# Binder mutations against a YdhG-like domain-containing protein

The target was a YdhG-like domain-containing protein from Halioglobus.

Target sequence: MTLPSNFVGTVRRRPRPVTPEVNAYLQALPDNWRARITGLIDMIAALYPDALLDSKYRMPAFRQGDGWVSVGSQKHYVSLYACSAEHLAAFRELHPGVKGGKGRLDFRDRDDIALDDLKQVVRSAMEQ

Starting binder sequence: MSRAERRAEADRVFEEFKRKFPPTEDQAPYDSPDGNDSADAEALDSDEGWALYNRIMRLPADA

Here is the predicted structure of the unmutated complex.
């Protein structure tokens, strides 16, 4: 059996199943925000397929050891939280136009979500 | 600390978080260029809300 490595390396990997609580969170969102948050969830799950994903504490969150990342929606923003603000520093340098708050980045509808640059945030937070 | 003790502590801290920062009945707060986004964003921007939430999230999820 010689499965082509490009089959494994393609981006056709299905999102992993989520808990009913995470699914309920996603299904309550407007379509565009569901798509954006699902994209964030898929990116984090691809990096950390064994990390716990639940929404027990207000929003979907990935946890691994002491590290965590949460993703959630506000009325007009999608936010990514990291367990310490220092995990956001490099992203904020690259993307000074992206707003945020304590420990979070806020992506307005008009903001592109630079997923490749967010991978460094996620790795920093999840491996702390 | 045991797995069960860690989960009980996370639940206890989350009950305190919910008392201090109750969820709103509306889906989202009023949108404003300078204003509040959602009840969760406001809670987590505060020092107390951030500390409680971060404490919850650092307790092992599978405890």

All structures and effects on binding described here were computed, not measured.

## 1. Mutant S38D

In the starting minibinder, S38 of helix 2 rested against the target's Q74. Replacing it with aspartate left predicted affinity about the same. The new side chain only grazed target Q74, K75 and Y77, so its charge apparently found no close partner. The starting design was retained.

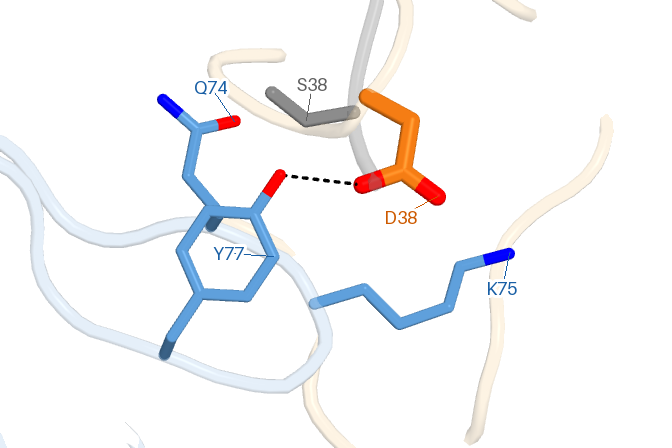
S38D beside target Q74, K75 and Y77, with the old side chain in gray, the new one in orange and target residues in blue. Only one of the repeated predictions is pictured each time, with dashes for its possible hydrogen bonds; a bond that most other predictions lack is treated as absent in the text.

## 2. Mutant D40L

D40L placed a leucine in helix 2, where the aspartate had formed a salt bridge with target R58. Predicted affinity rose sharply, and this became the best design so far.

L40 lay against target R58 and M59, and the binder shifted its pose. In the binder's loop, the backbones of S32 and D34 gained hydrogen bonds to target R58, and that of G35 to target S73. The site probably suited a nonpolar residue, since methionine and the carbon stem of arginine both offer greasy surface. The repositioned loop may also have contributed.

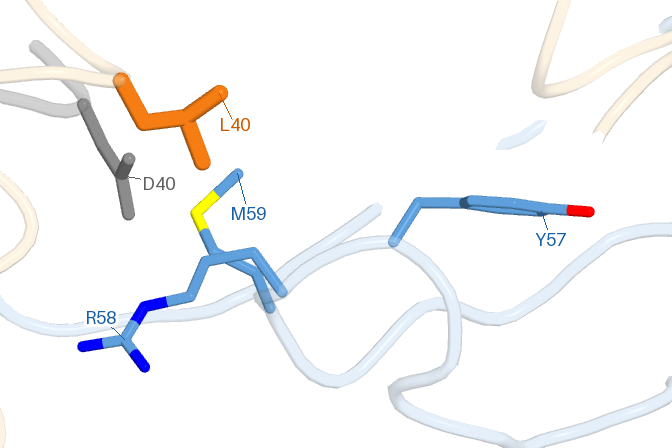
D40L with target Y57, R58 and M59.

## 3. Mutant A10V

The binder's A10, in helix 1, touched target Y57. With valine there, predicted affinity was lower, so alanine stayed. V10 still met the same tyrosine, and the contacts did not explain the loss, although a branched side chain may have been too bulky.

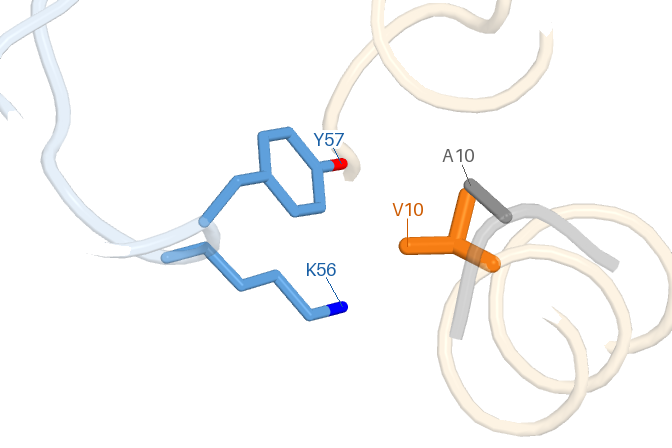
A10V near target K56 and Y57.

## 4. Mutant D34W

Binder loop residue D34 held target R58 through a salt bridge and a backbone hydrogen bond. Changing it to tryptophan made little difference to predicted affinity, and the mutation was not kept. W34 preserved the backbone bond and touched target A28. Either the salt bridge was worth little or the new contact made up for it.

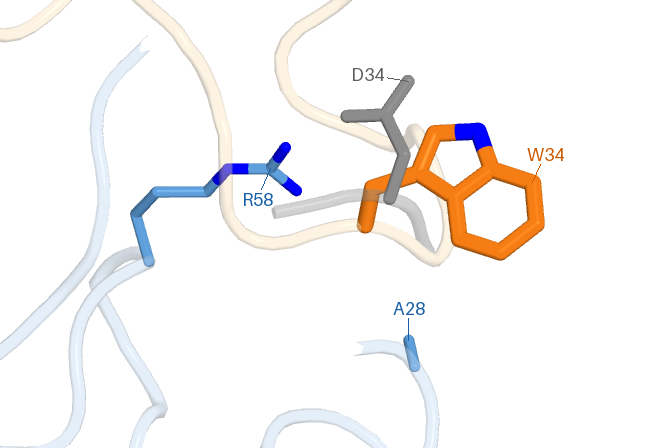
D34W with target A28 and R58.

## 5. Mutant Y53F

Y53F removed the hydroxyl from a helix 3 tyrosine that lay against target Y57 and W68 and hydrogen-bonded to the backbone of Y57. Predicted affinity was essentially unchanged, and tyrosine remained. Phenylalanine lost the bond but still contacted both aromatic residues, suggesting that the ring did most of the work.

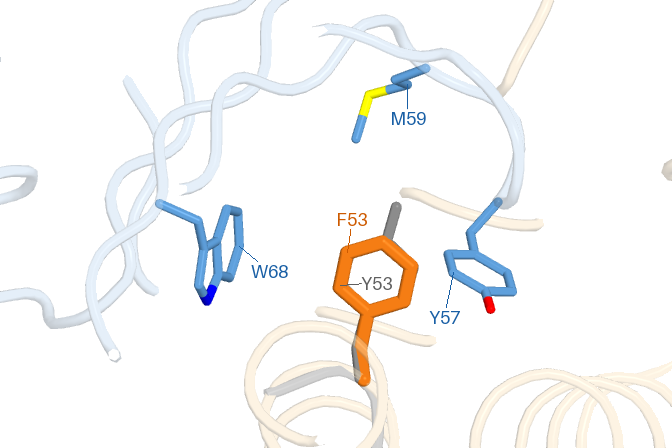
Y53F among target Y57, M59 and W68.

## 6. Mutant M57W

Further along helix 3, M57 contacted target Y57, R63 and W68. Tryptophan in its place was predicted to impair binding and was dropped.

W57 kept those neighbors, reached target A61 and made a backbone hydrogen bond to target R63. However, binder N54 lost its bond to the backbone of target C83. The rigid indole may have disturbed a fit that flexible methionine allowed.

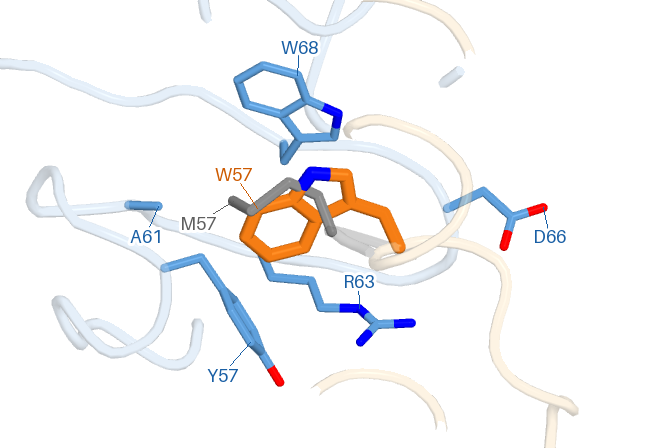
M57W with target Y57, A61, R63, D66 and W68.

## 7. Mutant N36P

Proline replaced the binder's N36, a loop residue that only brushed target R58, S73, Q74 and K75. Predicted affinity held steady, so the best design so far stood. P36 settled against target Q74 and K75, while binder D34 and G35 lost their backbone hydrogen bonds to the target. Closer packing may have offset the cost of constraining the loop.

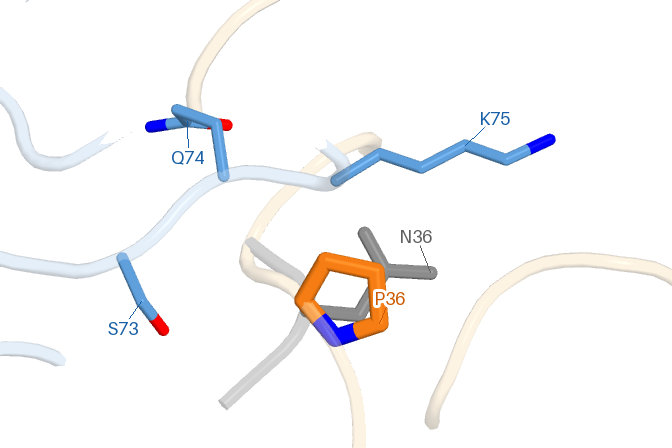
N36P beside target S73, Q74 and K75.

## 8. Mutant D37E

The binder's loop residue D37 formed a salt bridge with target R58, a hydrogen bond with Y25 and a backbone-to-backbone bond with S73. Lengthening it to glutamate gave similar predicted affinity, and aspartate was retained. E37 preserved these interactions and added packing against target Y25, M59 and S73. Either acid seemed able to serve here.

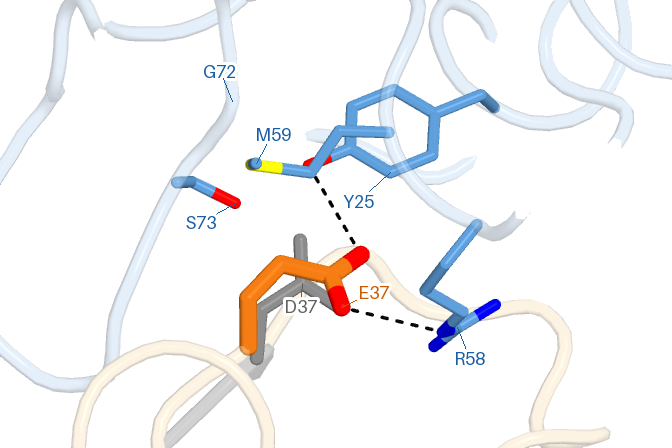
D37E with target Y25, R58, M59, G72 and S73.

## 9. Mutant N36Q

N36Q lengthened the binder's loop asparagine, which had only glancing contact with target R58, S73, Q74 and K75. Predicted affinity hardly moved, and the mutation was set aside. Glutamine likewise just skimmed target R58, S73 and K75, so its extra reach apparently offered nothing useful.

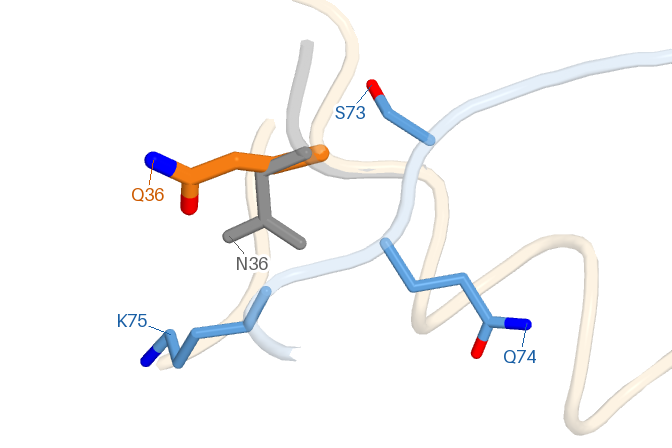
N36Q near target S73, Q74 and K75.

## 10. Mutant A10W

Tryptophan was tried in place of the helix 1 alanine that faced target Y57. Predicted affinity fell, and A10 was kept.

W10 contacted target K56 as well as Y57, but binder D11 and Y53 lost their hydrogen bonds to Y57, and binder L40 lost contact with target R58. Together with A10V, this suggested that a small residue let helix 1 sit properly against the target.

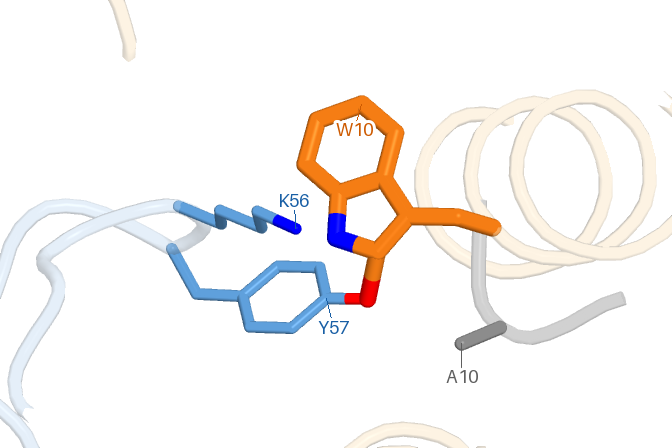
A10W with target K56 and Y57.

## 11. Mutant W50F

In helix 3, W50 touched target W68, C83, K102 and G103. Reducing it to phenylalanine was predicted to improve binding, and W50F joined D40L in the best design so far. F50 gave up target W68, gained S84 and retained the others. The smaller ring probably fitted more comfortably against these target loops.

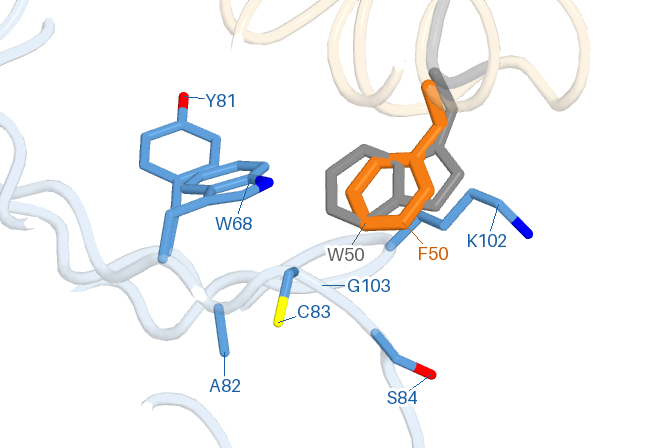
W50F among target W68, C83, S84, K102, G103 and their neighbors.

## 12. Mutant D37P and F50Y

This mutant combined D37P in the loop with F50Y in helix 3. D37 had bonded to target Y25, R58 and S73, while F50 had contacted target C83, S84, K102 and G103. Predicted affinity was lower for the pair, and neither was carried forward.

P37 lost the aspartate's interactions and touched target Q74 instead. Y50 kept the ring contacts and added hydrogen bonds to the target backbone at A82, C83 and S84. Proline, lacking both a charge and a backbone NH, was a plausible cause, but neither mutation was tested alone.

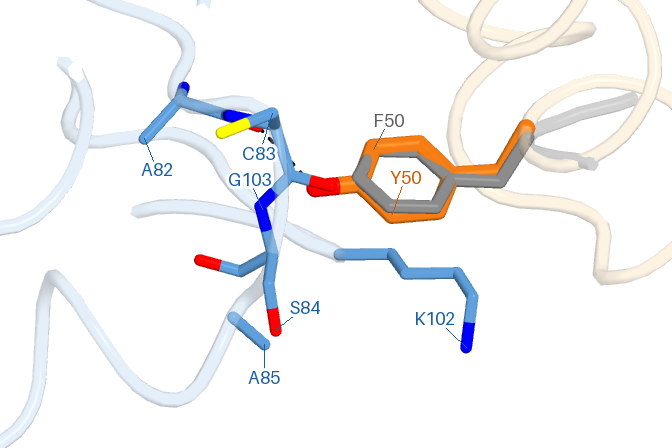
F50Y with target A82, C83, S84, A85, K102 and G103.

## 13. Mutant S38D and L44Y

S38D and L44Y were made together in helix 2. By now S38 hydrogen-bonded to the backbone of target K75, and L44 touched target Y81. Predicted affinity rose, and both mutations entered the best design so far.

D38 kept the backbone bond and also leaned on target K75. Y44 spread across target W68, Y81, K102 and G103 and hydrogen-bonded to the backbone of A82, while binder F50 gave up target C83 and G103. The tyrosine's broader fit seemed the likelier source of the gain. However, S38D had been tested alone only before the pose shifted, so the credit remained uncertain.

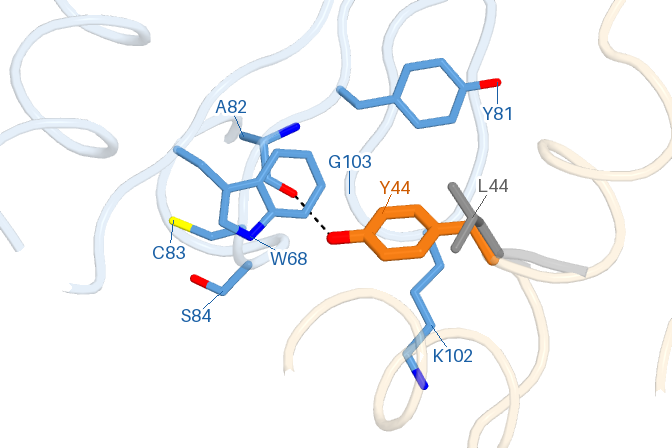
L44Y among target W68, Y81, A82, K102, G103 and their neighbors.

## 14. Mutant Y53V

Valine replaced the helix 3 tyrosine that contacted target Y57 and W68 and bonded to the Y57 backbone. The change was predicted to impair binding and was rejected. V53 reached only target W68. Because Y53F had lost the hydrogen bond without a clear penalty, the missing ring and its contact with target Y57 were the probable cause.

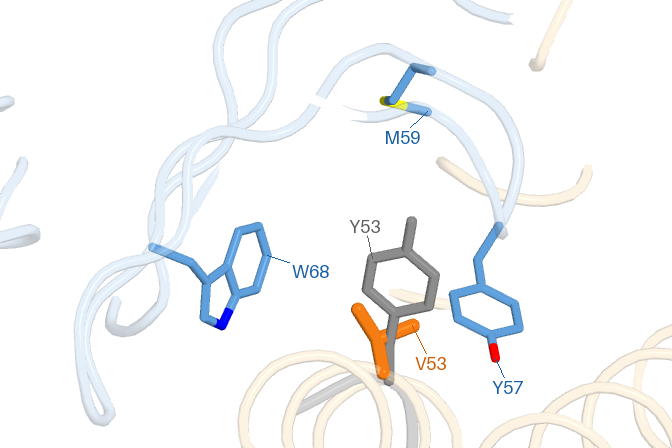
Y53V with target Y57, M59 and W68.

## 15. Mutant N36R

In the best design so far, loop residue N36 rested on target K75, bonded to its backbone, and used its own backbone to bond to target S73. Arginine here left predicted affinity about level and was not adopted. R36 retained only the bond to S73. As with proline and glutamine, side-chain identity seemed to matter little.

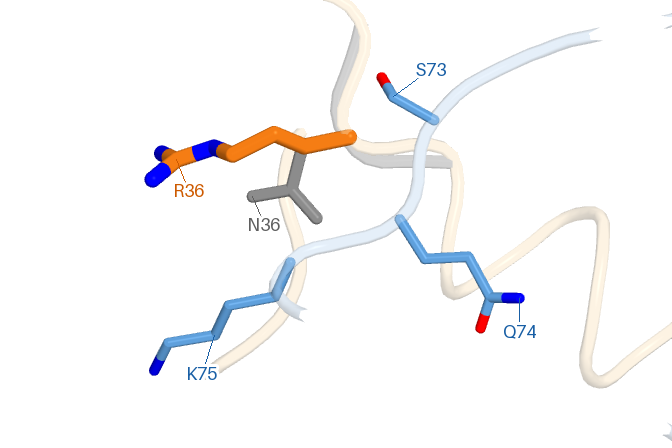
N36R beside target S73, Q74 and K75.

## 16. Mutant Y44L and Y53F

Y44L and Y53F replaced two binder tyrosines at once. Y44 had engaged target W68, Y81, A82, K102 and G103, and Y53 had engaged target Y57 and W68. Predicted affinity fell, so both tyrosines stayed.

L44 touched only target Y81, while F53 kept its ring contacts without the hydrogen bond. Since Y53F alone had been neutral in an earlier design, the loss most likely came from position 44.

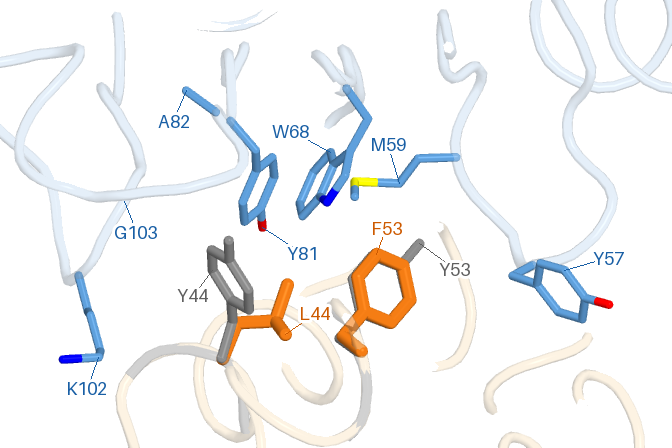
Y44L and Y53F with target Y57, M59, W68, Y81, A82, K102 and G103.

## 17. Mutant A41Q

A41 of helix 2 sat against target Q74 and R104, with its backbone bonded to R104. A glutamine substitution gave lower predicted affinity and was discarded.

Q41 hydrogen-bonded to target Y77 and R104, but the binder's loop changed partners. G35 switched from target R58 to S73, and N36 lost its bonds to target S73 and K75. Accommodating the longer side chain may have cost more than its new bonds returned.

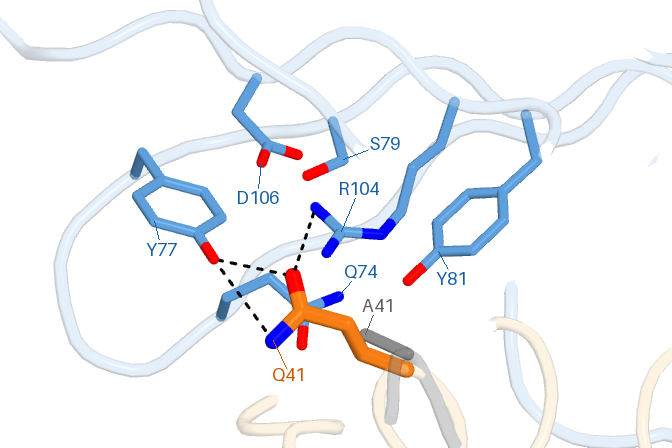
A41Q among target Q74, Y77, S79, Y81, R104 and D106.

## 18. Mutant D38Y

D38Y put a tyrosine in helix 2, where aspartate had touched target K75 and bonded to its backbone. Predicted affinity fell steeply, and D38 was retained.

Y38 lost K75 and scarcely reached target Q74. The backbone bonds from binder G35 to target R58 and from binder N36 to target S73 also disappeared, with G35 bonding to S73 instead. Serine and aspartate had both bonded to K75, so the site probably needed a short polar side chain.

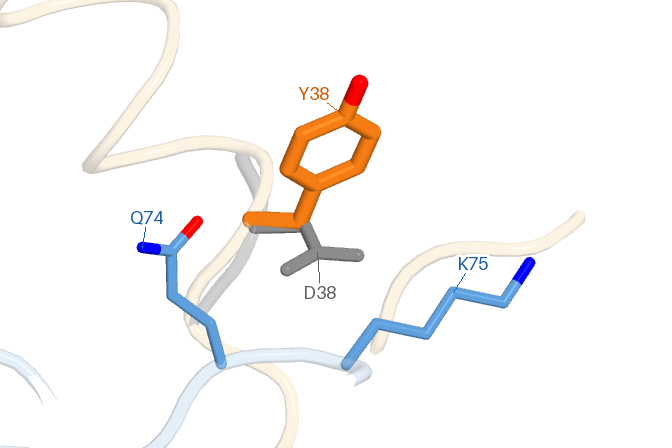
D38Y near target Q74 and K75.

## The best design overall

The best design carried S38D, D40L, L44Y and W50F. Its predicted affinity was far higher than that of the start, and its interface was modelled with confidence.

Final binder sequence: MSRAERRAEADRVFEEFKRKFPPTEDQAPYDSPDGNDDALAEAYDSDEGFALYNRIMRLPADA

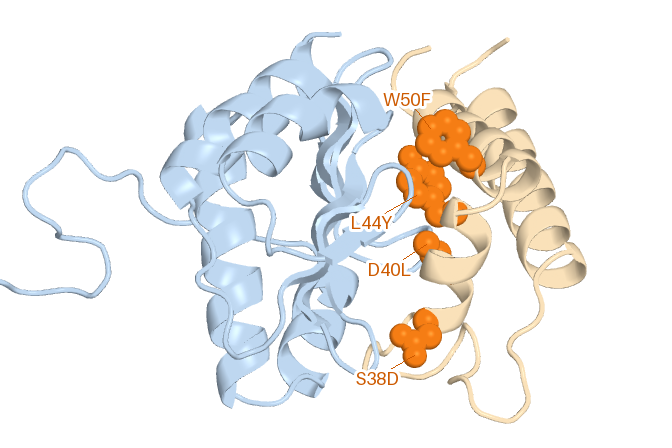
The whole final complex, with the target in pale blue, the binder in pale orange and side chains that differ from the start as orange spheres.

## What this target wants from a binder

The predictions favored a nonpolar and aromatic core on binder helices 2 and 3. Leucine at 40, against target R58, M59 and Y81, was much preferred to aspartate despite the lost salt bridge. Tyrosine appeared better than leucine at 44, spanning target W68, Y81 and the K102 loop. Position 50 favored phenylalanine over tryptophan, and position 53 favored an aromatic ring against target Y57 and W68, with the hydroxyl optional.

Around this core, the models favored a short polar residue at binder position 38 for the backbone of target K75, and accepted either acid at 37 opposite target R58. Binder D11, D45 and D47 formed salt bridges with target K56, R104 and K102, respectively, although their importance went untested. Binder loop positions 34 and 36 tolerated every substitution tried.

The predictions argued against enlarging the binder's A10 or A41, or placing tryptophan at 57, valine at 53 or, above all, tyrosine at 38. Proline at 37 was also suspect. Larger side chains often gained contacts of their own while other binder residues lost theirs, so the favored mutations were those that suited the interface as a whole.